User: The target is a BLUF domain-containing protein from Betaproteobacteria: MTITQLIYVSDLVNRDETQLAAILESAVRHNRENDISGMLLYSGGNFLQVLEGTKEQVRETYQRICRDLRHTNILILTQEEINERHFSDWSMGYRQLSEADVAQFPKYAPYFQFGFKPKDFKAKPGAALEMLKLFSKGML

The starting design is a 90-residue minibinder: SRALKFFKKNKKYADIIIDIMLAQFVNLARKNGDKKLLKKTMEVINTPRSKQDKALEKFLSSDFFKNIEKKHPEFIKEVIEHSEELIKQQ

Backbone model:
């Protein structure tokens, strides 16, 4: 069975962080029901996200996110077929990046300070997946 | 239109192009407060997936979308370039 891995960026509308818990609750519930695994990094109003599952389920889940008015500026960074899941431990993992995270990994500081800008990921292929893997490890 | 020609030329990759274009049209509509563009884009998004390629072609062929492309030519160029980049990853 081929796994589709979709990585994308988006913004939290109005930086309204009171919505984060509701966004995560609905994502965990939907993903569990649809055999989607994923990870979401949040920093200062910006999201970097990965979804894994069958092509049909990932595309349906992504289009549901496009309909969700709490997200904006959605842009796909990569879509690849992989042999096994990288984020199988989570229906949707979540990490809000902190000053400590920036201090520990200073080469990623611009992404946290200036947001997850699509052009910066295009210039450094694989950086988005690398960040998602790196910061998911601290969650256990 | 430029978007229509690109989509028809690359039907092998229709699924990824559909997902890119629909998201980008939502982004444009929300940035500009264009409620009509948002509504028409959502109509395609809510179309059953097996019929989305024809629904997108119909939308891209419409006079409404031709006016969008005329109004925002650099945006459409960027959507096409982004789509081409993702196709190369396939």
């Amino acid at each position: 069975m081929t796994i589709t891995q979709l990585i994308y960026v988006s913004d939290l509308v109005n930086r309204d962080e009171t919505q984060l818990a509701a966004i995560l609750e609905s994502a965990v519930r939907h993903n569990r029901e649809n055999d989607i695994s994923g990870m979401l990094l949040y920093s200062g109003g910006n999201f970097l996200q990965v979804l894994e599952g069958t092509k049909e389920q990932v595309r349906e889940t992504y289009q549901r996110i496009c309909r969700d008015l709490r997200h904006t500026n959605i842009l796909i960074l990569t879509q690849e077929e992989i042999n096994e899941r990288h984020f199988s431990d989570w229906s949707m993992g979540y990490r809000q990046l902190s000053e400590a995270d920036v201090a520990q990994f200073p080469k990623y500081a611009p992404y946290f300070q200036f947001g997850f800008k699509p052009k910066d990921f295009k210039a450094k292929p694989g950086a988005a997946l690398e960040m998602l893997k790196l910061f998911s490890k601290g969650m256990l | 239109s430029r978007a229509l020609k690109f989509f028809k030329k690359n039907k092998k990759y229709a699924d990824i192009i559909i997902d890119i274009m629909l998201a980008q049209f939502v982004n444009l509509a929300r940035k500009n407060g264009d409620k009509k563009l948002l509504k028409k884009t959502m109509e395609v998004i809510n179309t059953p997936r097996s019929k989305q390629d024809k629904a997108l072609e119909k939308f891209l062929s419409s006079d409404f979308f031709k006016n969008i492309e005329k109004k925002h030519p650099e945006f459409i160029k960027e959507v096409i370039e982004h789509s081409e980049e993702l196709i190369k990853q396939q």

Where do they meet?

Reply: The site spans a target helix carrying R59, Y62, Q63 and R67, a loop from D68 to I74, and a strand from L75 to Q79. Binder helix 2 reaches all three, helices 3 and 4 meet the target helix, and helix 6 meets the strand. All structures and effects on binding here are computed rather than measured, resting on a model's judgment of the interface.

User: Binder N27 lies against target N73 and hydrogen-bonds to the backbone of N73 and I74. What would you expect N27K to do to binding?

Reply: Probably weaken it. The model cannot place this variant reliably, but lysine likely fails to replace an amide that can both donate and accept hydrogen bonds.

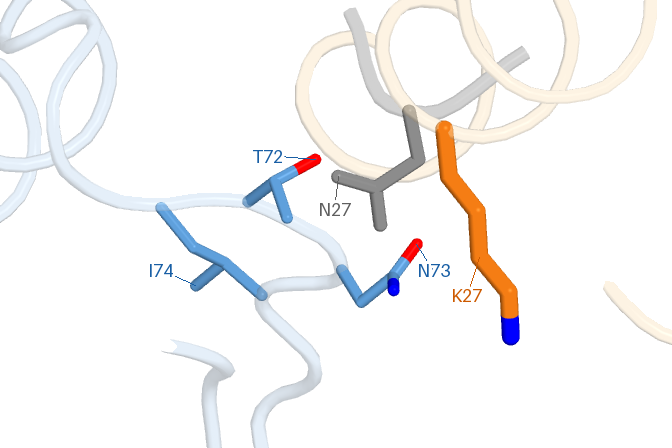
N27K beside target T72, N73 and I74, with the old side chain gray, the new one orange and target residues blue. Only one of the repeated predictions is pictured each time, with dashes for its possible hydrogen bonds; the text follows the consensus of the predictions, so the two can differ.

User: Binder I16 touches target Q79. If we introduce I16L, should the binder improve?

Reply: Yes, a large improvement is expected, and this becomes the parent sequence for further substitutions. Leucine still touches Q79, while packing shifts elsewhere. Moving the branch away from the backbone may suit helix 2 and the local fit better.

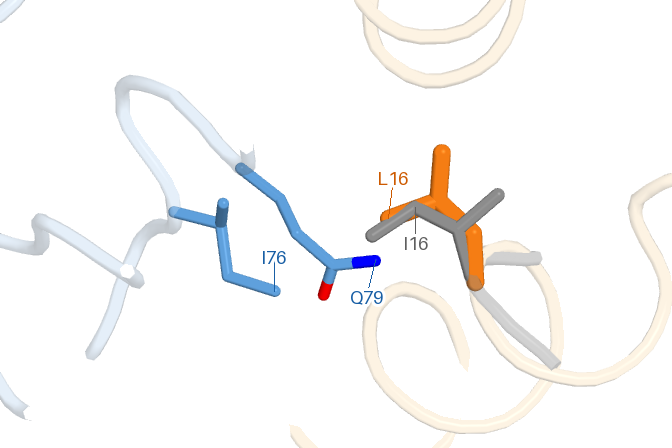
I16L beside target I76 and Q79.

User: Binder Q52, in helix 4, hydrogen-bonds to target Q63. How does Q52M alter the interaction?

Reply: The predicted interaction is greatly diminished. No dependable bound arrangement emerges. Methionine is similar in size but lacks the amide, which suggests that the polar pairing matters.

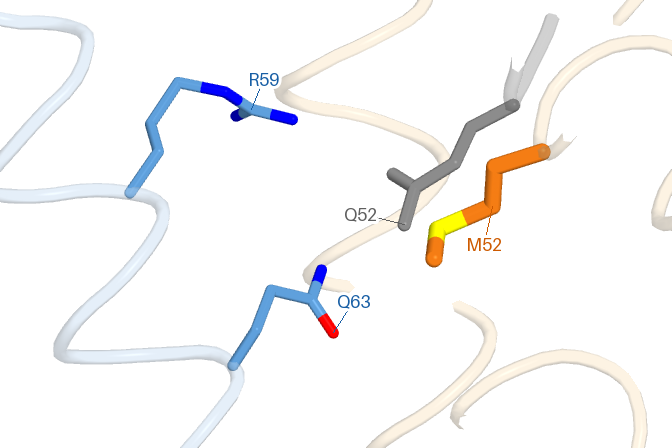
Q52M near target R59 and Q63.

User: Binder M42, in helix 3, rests against target R67. What should M42Y do to binding strength?

Reply: It is predicted to strengthen it, so M42Y joins the parent sequence. Tyrosine stays against R67, binder N46 gains a hydrogen bond to that arginine, and binder A23 meets target Y62. The ring may help position R67.

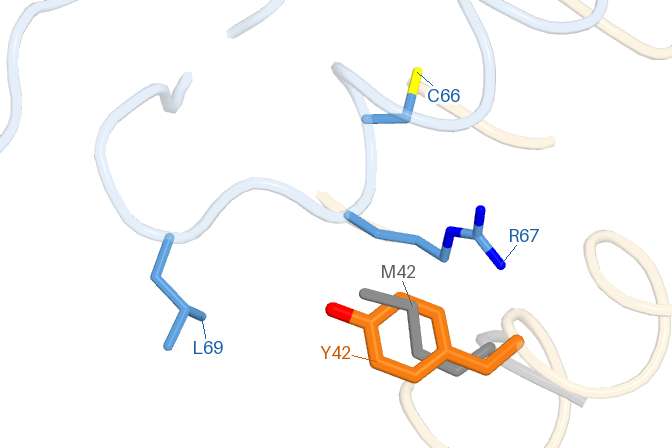
M42Y with target C66, R67 and L69.

User: Binder D19 contacts target Y62, forms a salt bridge with R59 and hydrogen-bonds to Q63. Should we expect a gain from D19V?

Reply: No, expect a steep decline. The modelled complex becomes uncertain. Valine's side chain offers neither charge nor hydrogen bonding, so it probably leaves R59 and Q63 without an important partner.

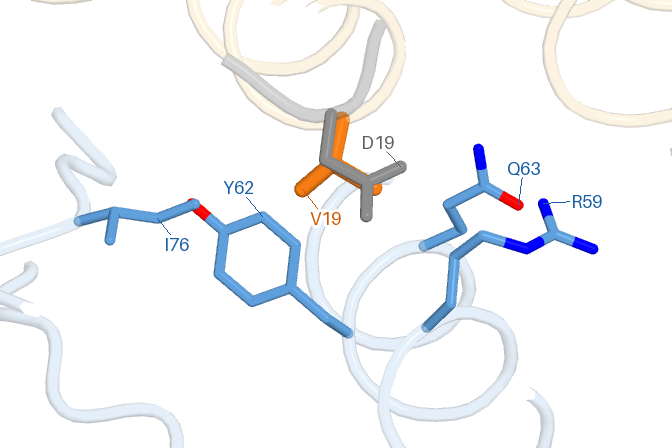
D19V among target R59, Y62, Q63 and I76.

User: Binder V26 only grazes target C66. How does V26A change the interaction?

Reply: It is predicted to be diminished. Alanine also grazes C66, while binder R30 gains a hydrogen bond to that residue's backbone and stops resting on target L69. Valine may support R30 from one helical turn away.

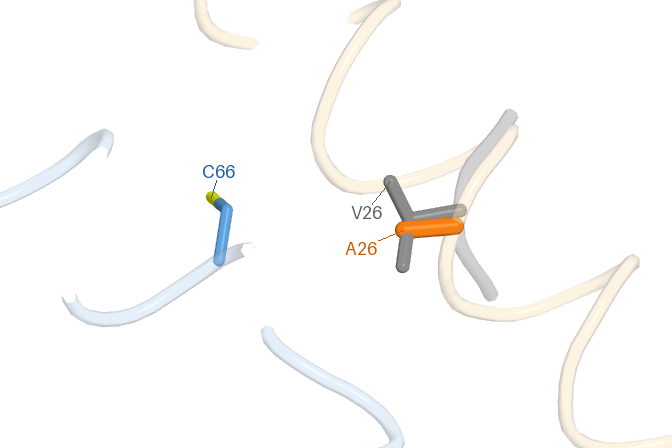
V26A near target C66.

User: Binder I45, in helix 3, leans on target R67. What would I45Y do to binding, if anything?

Reply: Weaken it, by the prediction. Tyrosine reaches target Q63 and C66 as well as R67, but binder A23 loses contact with target Y62. The bulky ring may disturb the neighboring fit despite touching more.

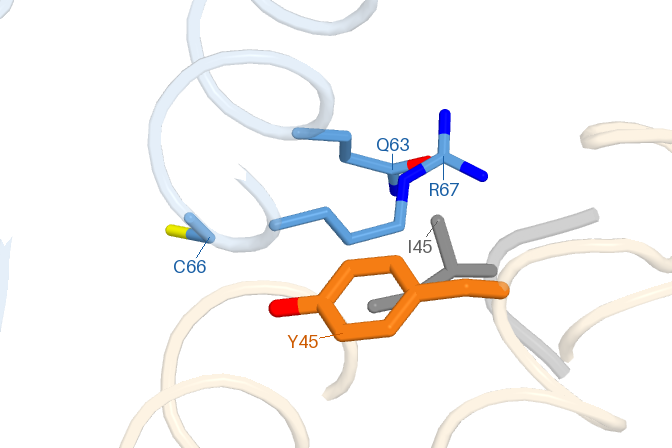
I45Y with target Q63, C66 and R67.

User: Binder I18 has only marginal contact with target R59 and Q63. Would I18V improve the binder?

Reply: No, expect a decline. Valine keeps the same faint contacts, so they do not explain the result.

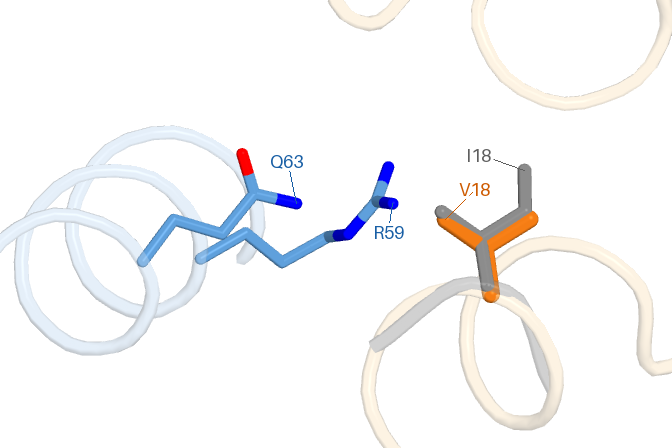
I18V near target R59 and Q63.

User: Binder N46 hydrogen-bonds to target R67. State how N46Y alters the interaction.

Reply: The computed interaction is sharply diminished. Tyrosine both hydrogen-bonds to R67 and lies against it, but binder I45 loses its contact there. The ring may displace more useful packing.

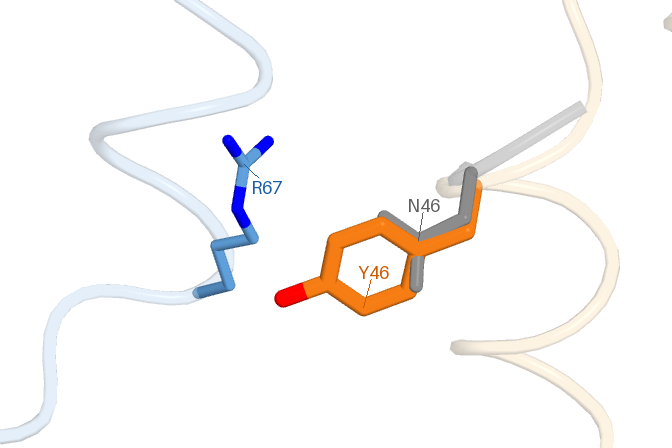
N46Y beside target R67.

User: Returning to binder I45, against target R67, what would you expect from I45N?

Reply: Much weaker predicted binding. The placement is too uncertain to read contacts from. A short polar side chain probably cannot cover the hydrocarbon part of R67, and asparagine also tends to suit helices poorly.

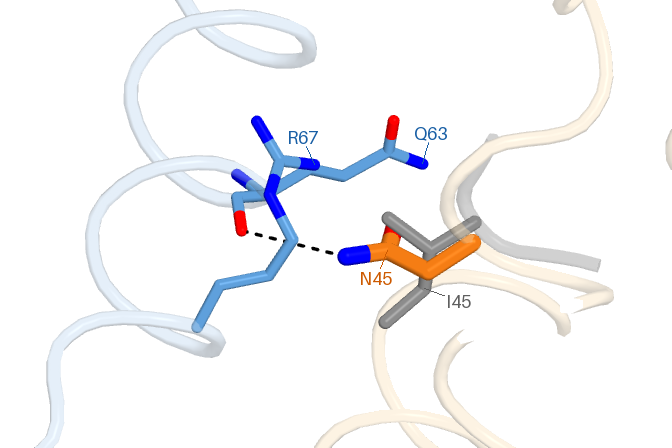
I45N near target Q63 and R67.

User: Binder R30 now rests on target L69 and hydrogen-bonds to the backbone of D68 and H71. Should R30K help?

Reply: No, expect a large decline. Lysine keeps only the bond to H71, and binder R49 ends up near the similarly charged target R59. The loop seems to need arginine's broad, flat group of hydrogen-bond donors, beyond its positive charge.

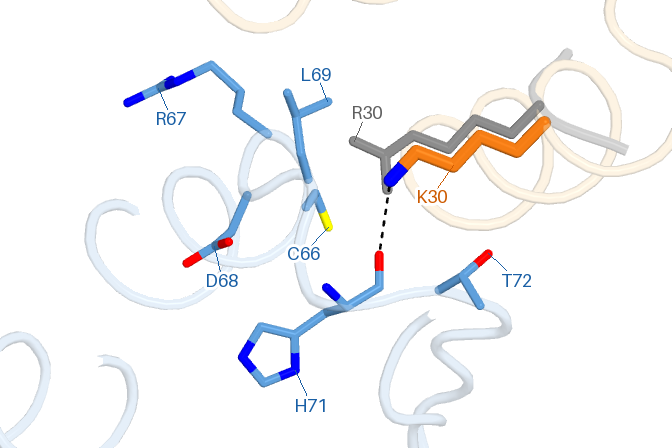
R30K with target C66, R67, D68, L69, H71 and T72.

User: Binder I20 just brushes target I76. How does I20A affect the interaction?

Reply: It is diminished in the prediction. Alanine still brushes I76, binder Q89 gains a hydrogen bond to the target L77 backbone, and binder R49 approaches the positive target R59. Isoleucine may support the binder's shape, though the local contact gives no clear explanation.

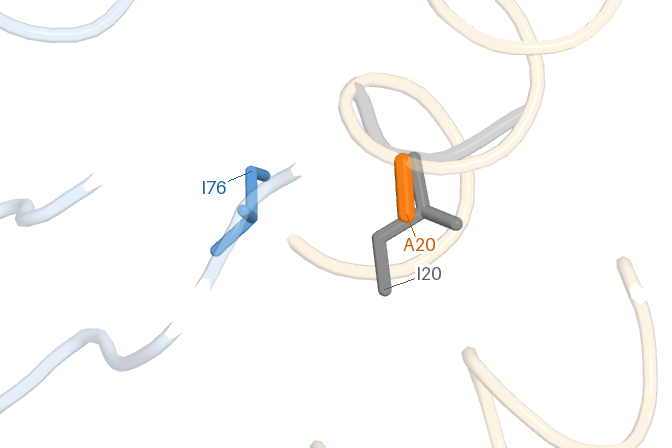
I20A near target I76.

User: Binder Q24 hydrogen-bonds to the backbone of target I74. What is Q24W likely to do to binding?

Reply: It is expected to weaken it greatly. Tryptophan lies against target L75 but loses the hydrogen bond, and binder R49 again nears target R59. Added hydrophobic surface apparently cannot repay the lost polar contact.

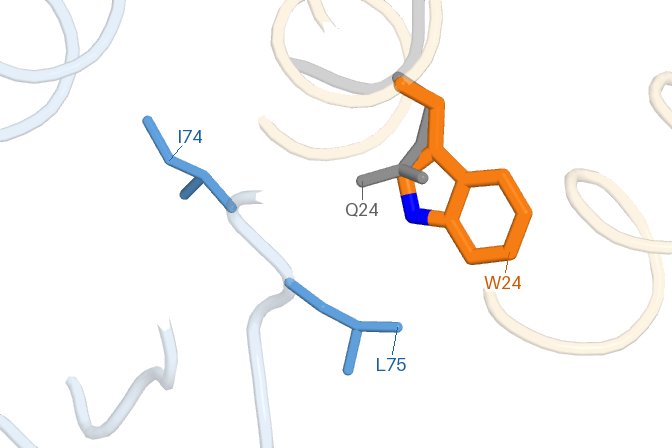
Q24W beside target I74 and L75.

User: Binder A23 sits against target Y62 and I74. If we introduce A23G, should we expect improvement?

Reply: Yes, improvement is expected, and A23G enters the parent sequence. Glycine only skims target Y62, C66 and I74, while binder D19 gains a backbone hydrogen bond with Y62. Removing the methyl group may let helix 2 settle closer, outweighing glycine's usual cost in a helix.

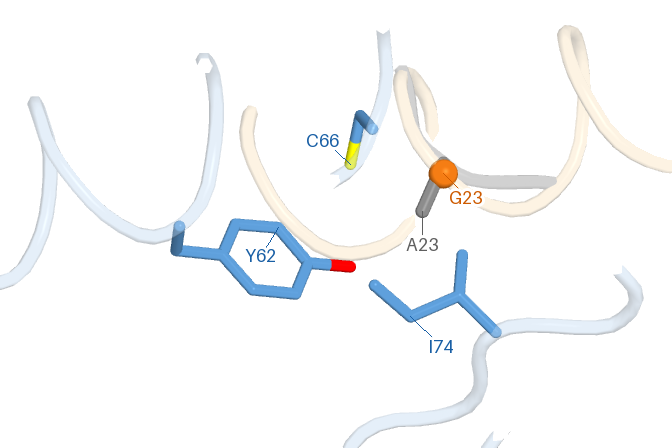
A23G with target Y62, C66 and I74.

User: Binder L16 contacts target Q79. How does L16K alter the interaction?

Reply: The modelled interaction is greatly diminished. Lysine keeps the contact and hydrogen-bonds to the Q79 backbone, but binder Q90 loses its own bond there. That competition, or a charge in a partly buried spot, may be responsible.

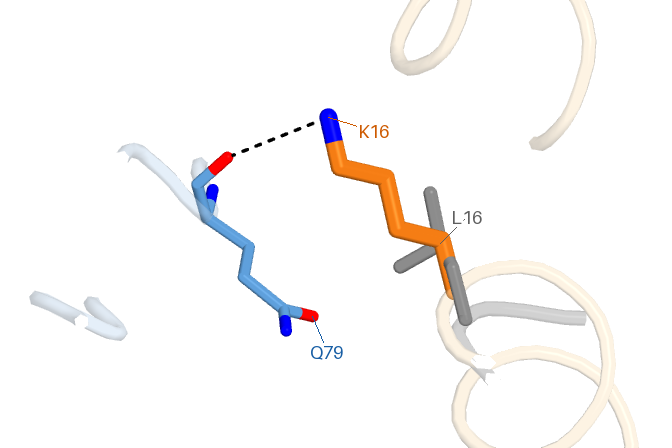
L16K beside target Q79.

User: Binder R49, in helix 4, now lies along target E56, R59 and E60, with salt bridges to both glutamates. What would R49L do to binding?

Reply: Probably nothing, as the predictions are about level, and the parent sequence keeps R49. Leucine touches the same residues without salt bridges, suggesting that those bridges bring little net benefit.

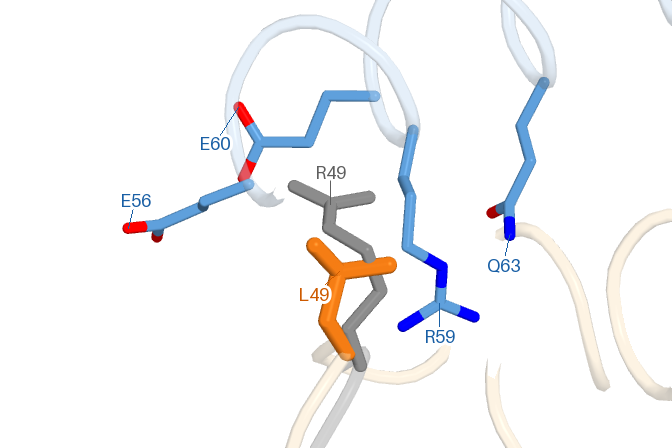
R49L among target E56, R59, E60 and Q63.

User: Binder Y42 rests on target R67. Would reverting it with Y42M improve the binder?

Reply: No, expect no meaningful change, so Y42 stays. Methionine still meets R67, binder N46 loses its hydrogen bond there, and binder R49 gains contact with target Q63. Tyrosine's earlier advantage seems to fade once the binder carries G23.

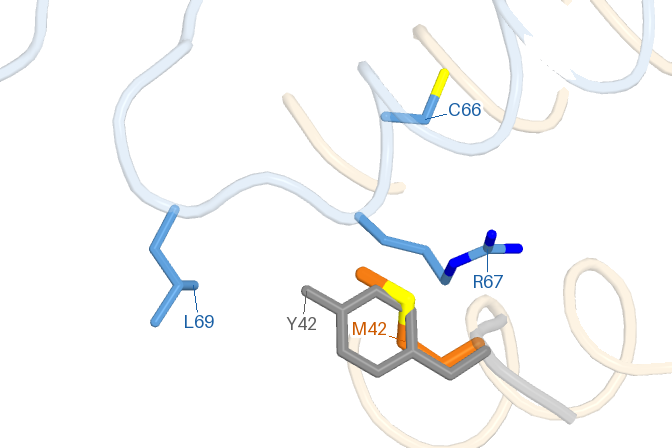
Y42M with target C66, R67 and L69.

User: Binder R49 still bridges target E56 and E60 and touches R59. How does R49K alter the interaction?

Reply: It leaves the predicted interaction essentially unaltered and is not carried forward. Lysine keeps the R59 contact and E60 salt bridge, loses E56, and hydrogen-bonds to target Q63. As with leucine, packing along this helix may be enough.

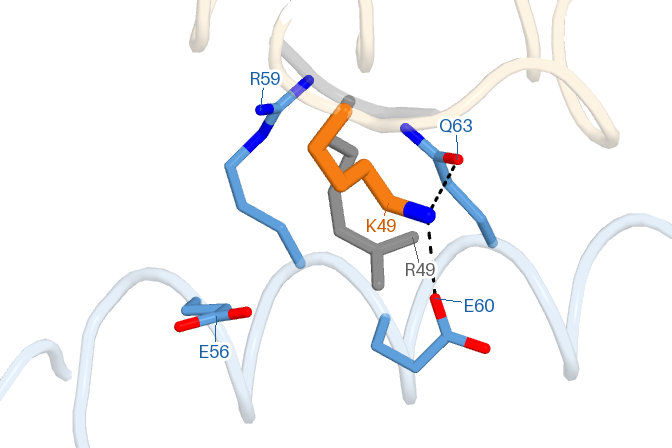
R49K among target E56, R59, E60 and Q63.

User: Binder I45 remains against target R67. What do you expect I45Q to do to binding?

Reply: Probably weaken it, according to the model. Glutamine makes only glancing contact with target Q63, C66 and R67. Binder R30 gains a hydrogen bond to the R67 backbone, but binder D19 and N46 lose theirs to target Y62 and R67, respectively. Compact hydrophobic packing seems to fit best here.

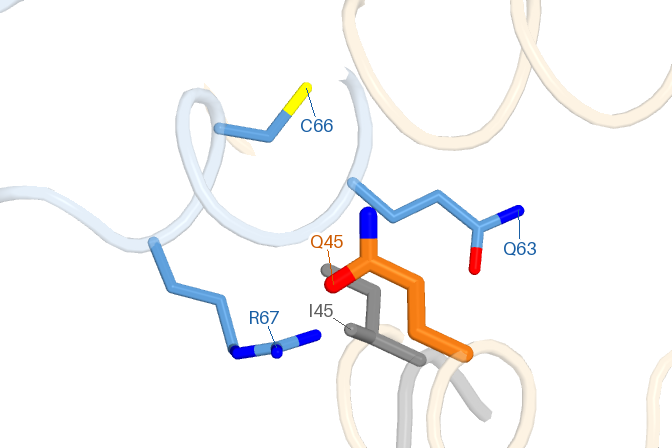
I45Q with target Q63, C66 and R67.

User: Which variant ranks highest overall?

Reply: I16L+A23G+M42Y ranks far above the start and has a confidently predicted interface. Its sequence is: SRALKFFKKNKKYADLIIDIMLGQFVNLARKNGDKKLLKKTYEVINTPRSKQDKALEKFLSSDFFKNIEKKHPEFIKEVIEHSEELIKQQ

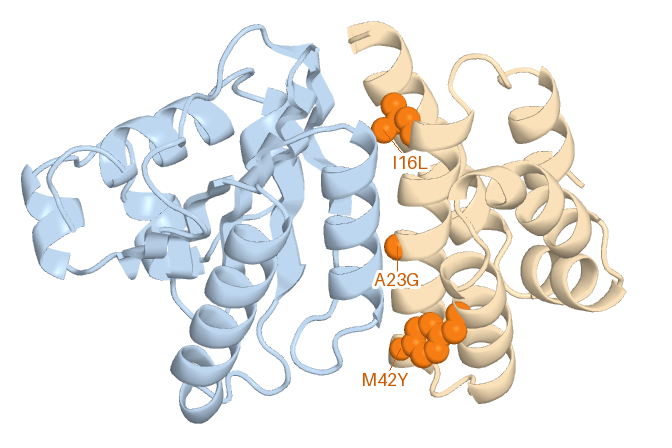
The whole complex, with the target pale blue, the binder pale orange and I16L+A23G+M42Y marked by orange spheres.

User: What does this target want from a binder?

Reply: The predictions favor well-matched polar groups. Against the target helix, they favor an acidic binder D19 for target R59 and Q63, and the amide of binder Q52 for the same pair. Against the target loop's backbone, they favor the binder's Q24 and N27 amides and the arginine at 30, where even lysine falls well short. Binder D15, H82, L86 and Q90 also make contacts, but no variant tests them.

Around these anchors, the predictions favor leucine at binder position 16 against target Q79, isoleucine at 45 against target R67, and glycine at 23 opposite target Y62 and I74. Binder position 49 accepts arginine, lysine or leucine, and 42 accepts tyrosine or methionine once G23 is present.

They argue against replacing the binder's polar anchors with hydrophobic residues, placing lysine at 16, putting an amide at 45, or adding tyrosine at 45 or 46. They also disfavor trimming binder I18, I20 or V26, even though those side chains hardly reach the target.